# Reading a minibinder's interface with a tail assembly chaperone

A leucine on one of the target's helices lies in the middle of this site, with four hydrophobic binder side chains gathered around it. The target is a tail assembly chaperone from an unclassified Caudoviricetes phage.

Target sequence: MVSMSEEIEINEGDLIVPAPADFDMFDMLSGVSYPEDTVTVALNEKAAYELAHLEQDILNYRSENEEPDEAVLAEYQSQLEEIVKRIEASKMTFHLRGVSDDLISSAGDIAEEKFKDRKLNQKAADGRIVKYLPEGEKMAYLRYLNAVTYSMHITKFVRHSDGAERVSPNADEIAAFMDKAPDAAKQKLVRAIQELRVAAANYEASLDEGFFQKS

Starting binder: SIREKIEDMIEQFEELGQEPLYLNFIGKLERLEEALDDGVDEDDEAFEDDFDFIEDMLEVVEEERR

In silico complex, binder last:
């Protein structure tokens, strides 16, 4: 009944000794890959509106005329081609990446630095001097902070008319886009970033639950 | 309590949505909780200034959203 099985499990003949430091955490982290996506927007909203109306006009013409006039159809086609050219010339594509929560949390420090000299002093009821942002600067702060967070998700944007690229756009460029671009284009960019963040969060939750045997 | 107010603001930012802007404010609020855990007095001037600033920004964001 005496067994030495407890001591017998050590097998030195085929010993696999893990080499110290063969694994480098920084090498593994260099392989970290965040989700990526692209979103294309068109900045000529007037041309997009004209296209939608022209398409409806053509549909109506065809539904009202069993034998369409070829000259009328050719004129419609010429108008379509012109409008499409204007839309394509106004297109740009944003290249997007996921961003860690830690980096997003740092956006506030960037915004504080930008606005640190815009605060004013006010005497509180207890006599303490309190620094505050004037009302007009509160919205500017929020818009800038928002632009910083979005710029962290944008690796470049590309102008379709000539393929020109703007790599690593700064927060001021993104703030200008959010201020001046058509609402539809802004909303499309915002939605694409939001969807990217949701996808990243779902993946991380799956890993934390051990779906991929993460310890 | 001040901790309850911080927790309530975190929930309010979470209910506003998934925008990265709100994550930044949540992170700031969590750092205020850490400061309390480290013994910073809620009457500390810097703590109060940060808390009041975040509260003001939450109010502005909520008014802007309609």
């Amino acid at each position: 009944m005496v067994s030495m099985s407890e001591e017998i499990e050590i097998n030195e003949g085929d010993l696999i000794v893990p080499a110290p430091a063969d694994f480098d955490m920084f090498d593994m982290l260099s392989g970290v890959s965040y989700p990526e996506d692209t979103v294309t927007v068109a900045l000529n909203e007037k041309a997009a509106y004209e296209l939608a109306h022209l398409e409806q006009d053509i549909l109506n013409y065809r539904s009202e005329n069993e034998e369409p006039d070829e000259a009328v159809l050719a004129e419609y086609q010429s108008q379509l081609e012109e409008i499409v050219k204007r839309i394509e010339a106004s297109k740009m594509t944003f290249h997007l990446r996921g961003v860690s929560d830690d980096l997003i949390s740092s956006a506030g420090d960037i915004a504080e630095e930008k606005f640190k000299d815009r605060k004013l002093n006010q005497k509180a009821a207890d006599g303490r001097i309190v620094k505050y942002l004037p009302e007009g600067e509160k919205m500017a702060y929020l818009r800038y902070l928002n632009a910083v967070t979005y710029s962290m998700h944008i690796t470049k944007f590309v102008r379709h008319s000539d393929g020109a690229e703007r790599v690593s756009p700064n927060a001021d460029e993104i703030a200008a886009f959010m201020d001046k671009a058509p609402d539809a284009a802004k909303q499309k960019l915002v939605r694409a970033i939001q969807e990217l963040r949701v996808a990243a969060a779902n993946y991380e939750a799956s890993l934390d639950e051990g779906f991929f045997q993460k310890s | 309590s001040i901790r309850e107010k911080i927790e309530d603001m975190i929930e309010q930012f979470e209910e506003l949505g998934q925008e990265p802007l709100y994550l930044n404010f949540i992170g700031k609020l969590e750092r205020l909780e850490e400061a309390l855990d480290d013994g910073v007095d809620e009457d500390d001037e810097a703590f109060e200034d940060d808390f009041d600033f975040i509260e003001d920004m939450l109010e502005v964001v909520e008014e802007e959203r309609r």

All structures and changes in binding described here are computed predictions, not laboratory measurements.

That leucine is Leu142, and it meets the binder's Phe25 on helix 2 and Met57, Val60 and Val61 on helix 3. The binder has 66 residues, so every residue numbered above 100 belongs to the target. Each variant is made from the best design so far and compared with it.

## Helix 3 against the target's Tyr141 and Leu142

Problem: F53A trims the helix 3 ring that rests on the target's Leu133 and Tyr141. Is the binder predicted to bind better with it?

Solution: No, far worse. No reliable bound arrangement emerges. Alanine is probably too short to reach the surface the ring covers.

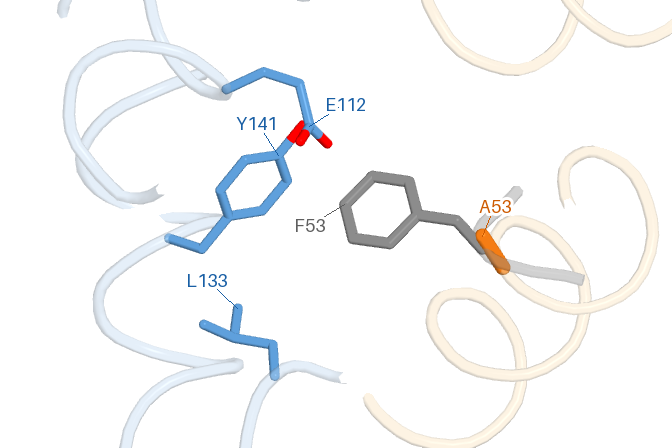
F53A beside Glu112, Leu133 and Tyr141, with the old side chain gray, the new one orange and target residues blue. Throughout, dashed lines are the polar contacts of just the one model drawn; the discussion ignores those that don't recur across predictions.

Problem: M57L changes a helix 3 methionine lying against Lys138, Tyr141 and Leu142. Is predicted binding diminished?

Solution: Yes, diminished. Leucine keeps the same partners and Phe53 gains Glu112, but on helix 2, Leu23 leaves Asp101 and Ile104, and Asn24 leaves Leu145. A branched side chain may seat the binder differently from flexible methionine.

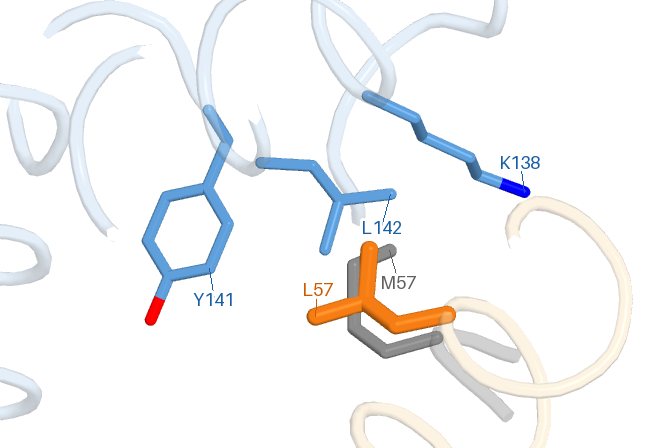
M57L with the target's Lys138, Tyr141 and Leu142.

Problem: F53V puts valine in place of the ring touching Leu133 and Tyr141. How should it rank against the best design so far?

Solution: Far below it in predicted binding. The binder cannot be placed with confidence, which suggests that hydrophobic character without reach is insufficient here.

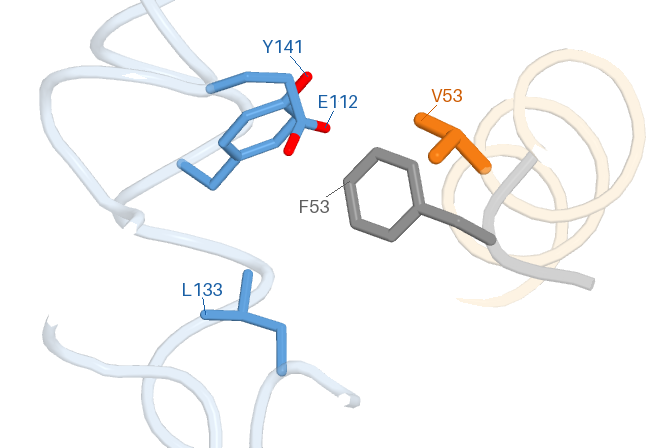
F53V with the target's Glu112, Leu133 and Tyr141.

Problem: V60F enlarges a helix 3 residue that contacts Lys138 and Leu142. Is the binder expected to bind better?

Solution: Yes, better, and V60F is carried forward. Phe60 keeps both partners and adds Glu135 and Met139. Elsewhere, Asn24 gains a hydrogen bond to Thr149, while Pro20 loses Ile104 and His153. The broad ring likely covers more nonpolar surface, including the carbon stems of the charged residues.

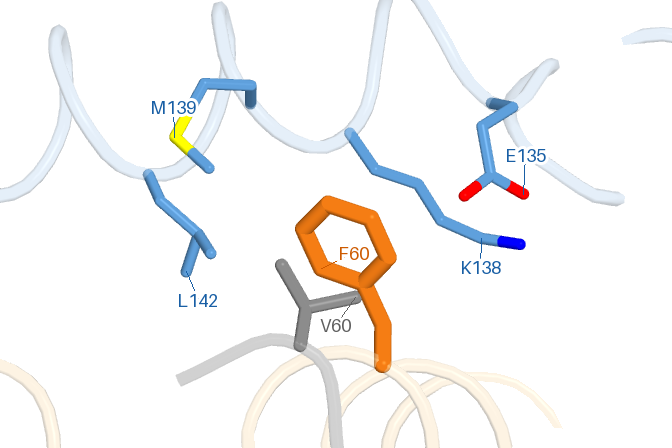
V60F with the target's Glu135, Lys138, Met139 and Leu142.

## The polar side chains Arg128 and Asn146

Problem: E48F replaces a helix 3 glutamate that lies against Arg128 and forms a salt bridge with it. Is modelled binding diminished?

Solution: No, it is about the same, and the mutation is not kept. Phe48 only grazes Arg128, while Asp49 gains a salt bridge to Lys131 that may offset the loss.

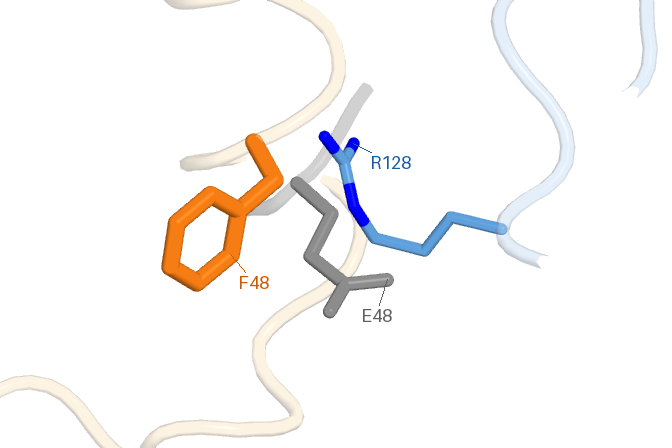
E48F with the target's Arg128.

Problem: L21R+E48L changes Leu21, which touches Leu145 and Asn146 from helix 2, and Glu48, the partner of Arg128. Where should this variant rank?

Solution: Above the best design so far in predicted binding, so both mutations join V60F. Arg21 keeps the old contacts, adds Leu142 and makes a backbone hydrogen bond with Asn146, to which Glu19 now also bonds. Leu48 rests on Arg128 without a salt bridge, and the Asn24–Thr149 and Arg31–Asp109 links disappear. The bonds to Asn146 may explain the gain, but neither mutation can be credited alone.

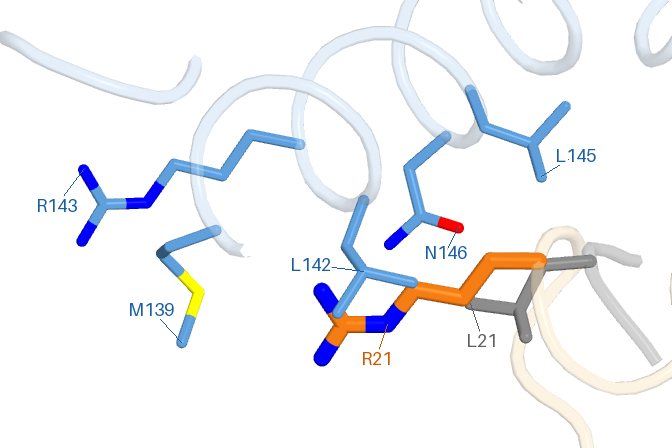
L21R with the target's Leu142, Arg143, Leu145 and Asn146.

## Around the target's Met139

Problem: K28H+E64L replaces Lys28, salt-bridged to Glu112 from helix 2, and Glu64, which meets Met139 from helix 3. Does the pair improve predicted binding?

Solution: No, it is far worse. With no dependable model of the complex, the contacts cannot show which mutation is responsible, or why.

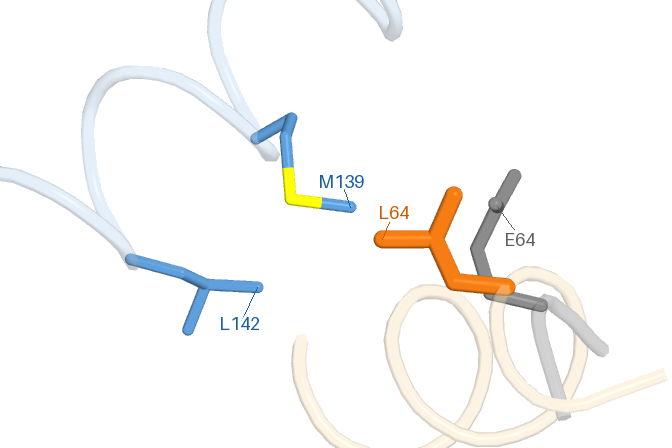
E64L laid onto the earlier design's pose, near the target's Met139 and Leu142.

Problem: F60K exchanges the ring covering Glu135, Lys138, Met139 and Leu142 for lysine. Is computed binding diminished?

Solution: Yes, greatly. The binder finds no convincing position. Lysine probably lacks the ring's broad packing surface, and it would bring a positive charge close to Lys138.

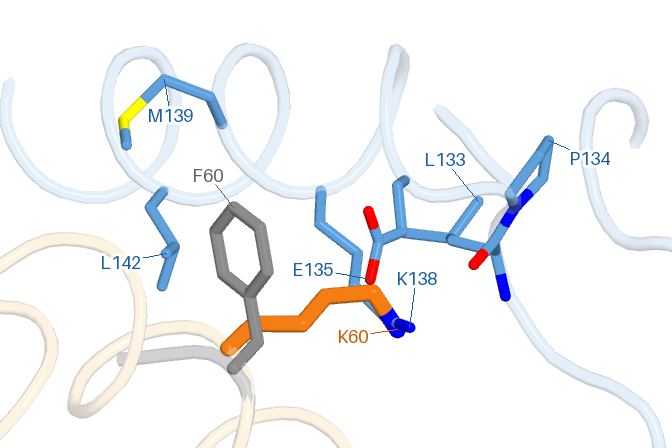
F60K laid onto the earlier design's pose, near the target's Glu135, Lys138, Met139 and Leu142.

Problem: R31T+F60K combines that same replacement of the ring with a change at Arg31, which just brushes Ser105 from helix 2. How should it rank?

Solution: Far below the best design so far in predicted binding. The placement is again uncertain. F60K alone suffices for such a drop, and threonine brings no evident rescue.

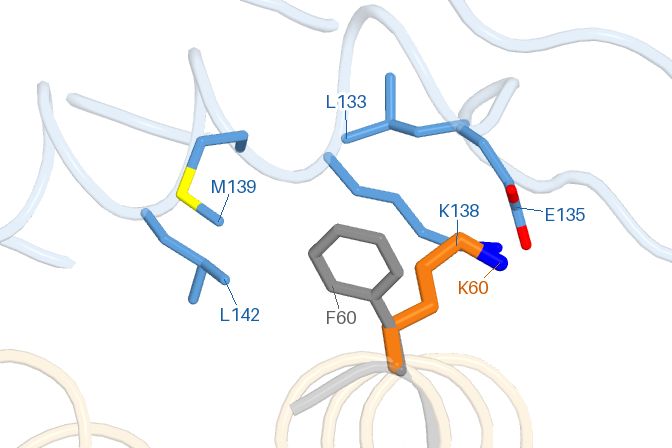
F60K from R31T+F60K, laid onto the earlier design's pose near the target's Glu135, Lys138, Met139 and Leu142.

## The loop before helix 2 and the face of helix 3

Problem: Q18D alters a loop residue in slight contact with Gln194 and Arg197. Is the binder predicted to bind better?

Solution: No, about the same, so Gln18 stays. Asp18 forms a hydrogen bond to Gln194, but at the rim such a bond may do little more than replace one with water.

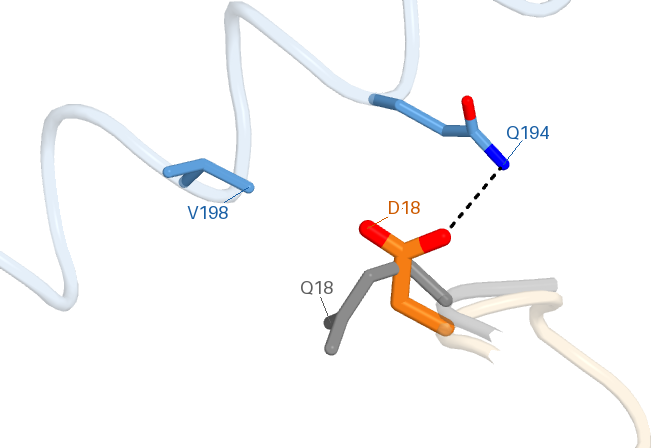
Q18D with the target's Gln194 and Val198.

Problem: F60I puts isoleucine where the ring spans Glu135, Lys138, Met139 and Leu142. Is predicted binding diminished?

Solution: Yes, sharply. Like valine, Ile60 reaches only Lys138 and Leu142. Pro20 gains contacts, but Glu19 and Arg21 lose their hydrogen bonds to Asn146. The smaller, branched side chain apparently underfills the patch and lets the binder shift.

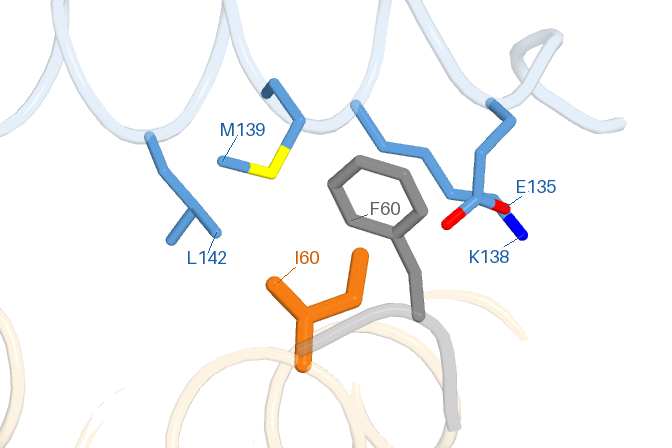
F60I with the target's Glu135, Lys138, Met139 and Leu142.

Problem: E19R+F53Y reverses the charge of the loop residue bonded to Asn146 and adds a hydroxyl to the ring now touching Lys119, Leu133 and Tyr141. Where should it rank?

Solution: Far below the best design so far in modelled binding. No trustworthy complex results. A lost hydrogen bond or a poorly accommodated hydroxyl could be responsible, but the mutations are not tested separately.

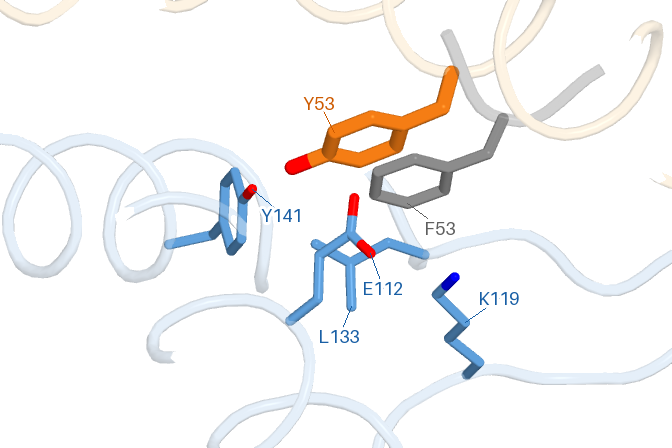
F53Y with the target's Glu112, Lys119, Leu133 and Tyr141.

Problem: R31A+E64H changes Arg31, which skims Ser105, and Glu64, which leans on Met139. Is the binder expected to bind better?

Solution: No, about the same, and neither mutation is kept. Neither new residue holds a steady contact, and the Lys28–Glu112 salt bridge also goes. These contacts seem dispensable, so their loss alone is unlikely to explain K28H+E64L.

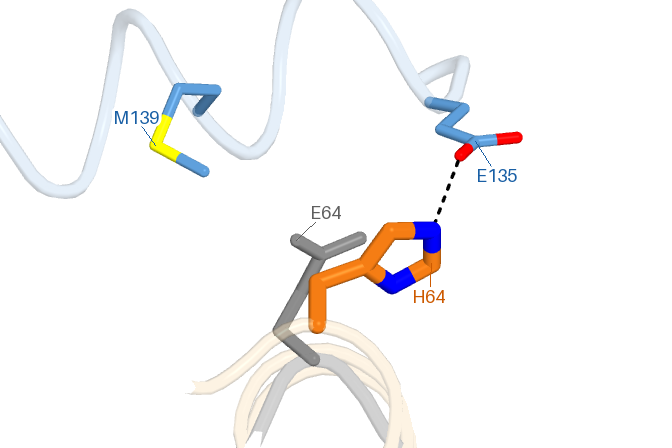
E64H with the target's Glu135 and Met139.

Problem: P20Y+D49W enlarges Pro20, which sits on Thr149 and Tyr150 at the start of helix 2, and Asp49, which hardly reaches Ile129 from helix 3. Is computed binding diminished?

Solution: Yes, severely. Tyr20 adds His153, Ile193 and Arg197, and Trp49 meets Lys119 and Lys131, yet Glu19 and Arg21 both let go of Asn146. One or both bulky rings may push the binder out of its earlier fit.

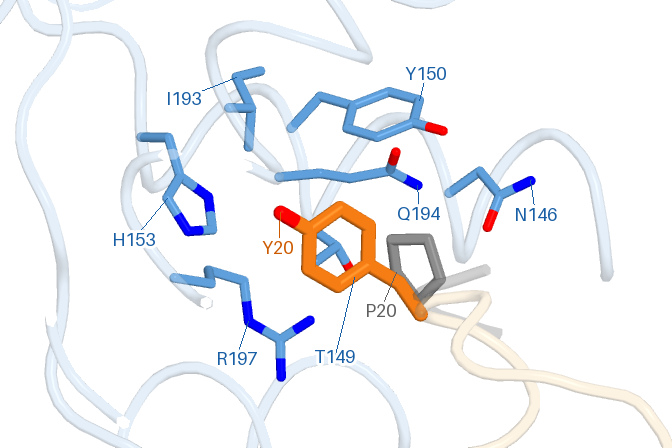
P20Y with the target's Thr149, Tyr150, His153, Ile193 and Arg197.

## The surface from Lys119 to Asn146

Problem: F53E puts an acid in place of the ring against Lys119, Leu133 and Tyr141. How should it rank?

Solution: Below the best design so far in predicted binding. Glu53 gives up the ring's packing and sits near the like-charged Glu112, but forms a salt bridge with Lys119, while Asp49 pairs with Arg128. Those pairings may explain why the drop is milder than the earlier ones with alanine and valine.

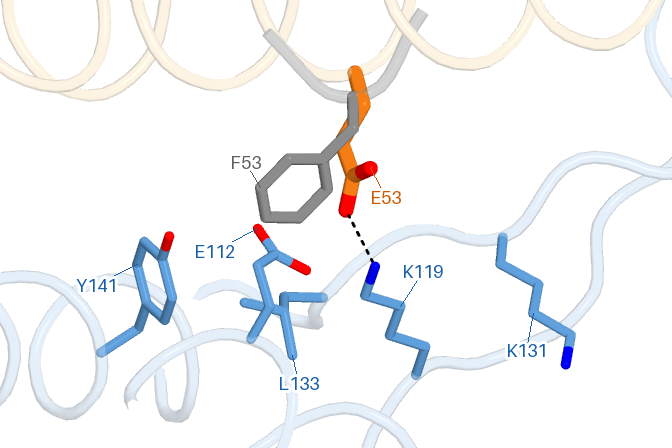
F53E with the target's Glu112, Lys119, Leu133 and Tyr141.

Problem: R21Y replaces the arginine that lies along Leu142, Leu145 and Asn146. Does it improve predicted binding?

Solution: No, it is about the same, and Arg21 remains. Tyr21 reproduces those contacts and the backbone hydrogen bond to Asn146, so arginine's charge is probably not essential.

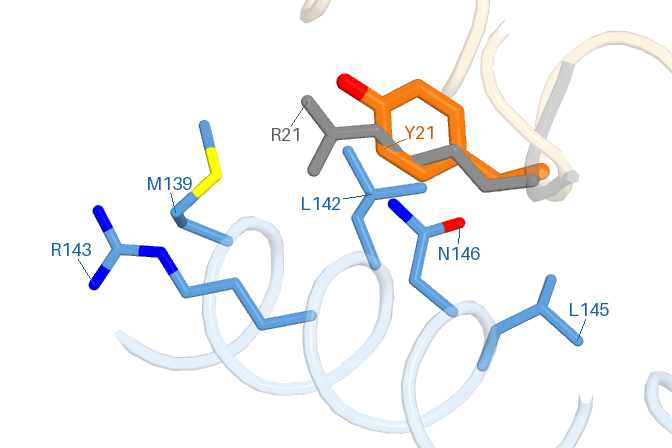
R21Y with the target's Leu142, Arg143, Leu145 and Asn146.

Problem: R31P+F60Q puts proline in helix 2, where Arg31 grazes Ser105, and glutamine where Phe60 covers Glu135, Lys138, Met139 and Leu142. Is modelled binding diminished?

Solution: Yes, by a wide margin. Pro31 makes no lasting contact, Gln60 retains only Lys138 and Leu142, and the hydrogen bonds to Asn146 vanish. The resemblance to F60I points to the missing ring, though proline may also distort its helix.

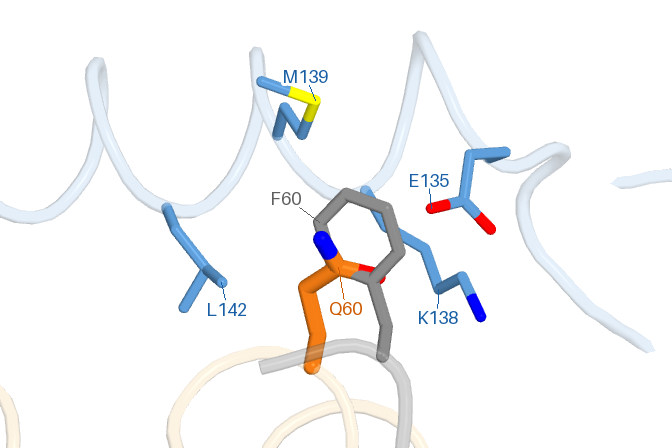
F60Q with the target's Glu135, Lys138, Met139 and Leu142.

Problem: R21G+F60W removes the side chain along Leu142, Leu145 and Asn146 and enlarges the ring on Glu135, Lys138, Met139 and Leu142. Where should it rank?

Solution: Level with the best design so far in predicted binding, so it is not adopted. Gly21 keeps the backbone hydrogen bond to Asn146, and Trp60 holds Glu135, Lys138 and Met139. Leu142 loses contact with binder positions 21, 25, 57 and 60 but gains Tyr22. A larger ring seems tolerable, although the two mutations could be offsetting each other.

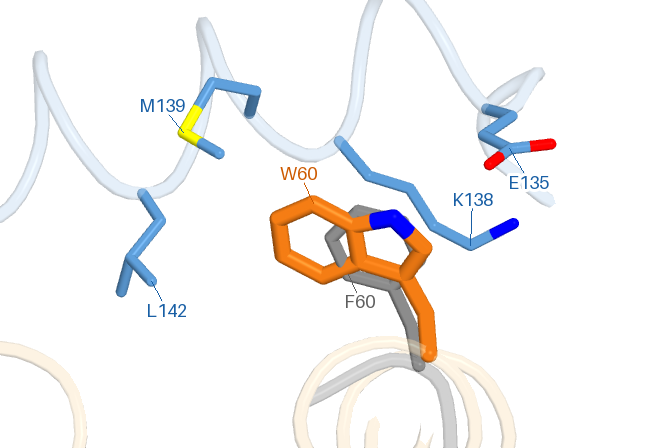
F60W with the target's Glu135, Lys138, Met139 and Leu142.

## The whole interface

The best design overall is L21R+E48L+V60F. It ranks far above the start in predicted binding, and its interface is modelled with confidence.

Final binder: SIREKIEDMIEQFEELGQEPRYLNFIGKLERLEEALDDGVDEDDEAFLDDFDFIEDMLEFVEEERR

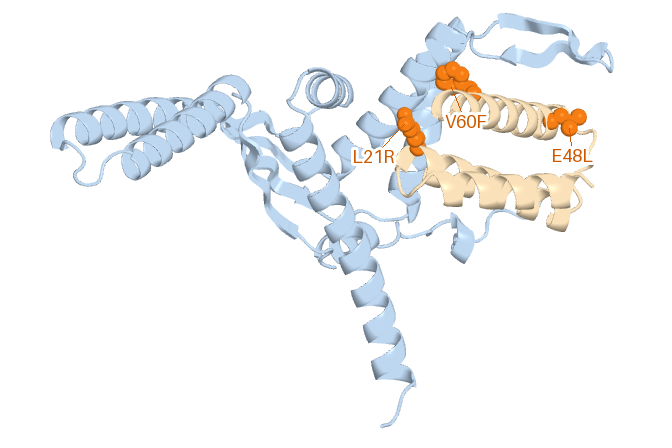
The final complex, with the target pale blue, the binder pale orange and the side chains that differ from the start as orange spheres.

What does this target want from a binder? The predictions favor a hydrophobic face on helix 3, with phenylalanine at 53 against Lys119, Leu133 and Tyr141, methionine rather than leucine at 57, and an aromatic ring at 60 that reaches Glu135 and Met139. Phenylalanine is the best supported choice at 60, while tryptophan holds level alongside R21G. Phe25 and Val61 complete the packing around Leu142, though neither is varied.

Near the start of helix 2, the predictions favor keeping the hydrogen bonds from Glu19 and the backbone at 21 to the target's Asn146, while the side chain at 21 can vary. Binder positions 18 and 48 also appear tolerant, as do 31 and 64 with alanine and histidine.

The predictions disfavor small or acidic residues at 53, and lysine or branched aliphatic residues at 60. They also count against K28H+E64L, E19R+F53Y, P20Y+D49W and R31P+F60Q as pairs. Extra contacts at the rim are not expected to help when they come at the cost of the central packing or the bonds to Asn146.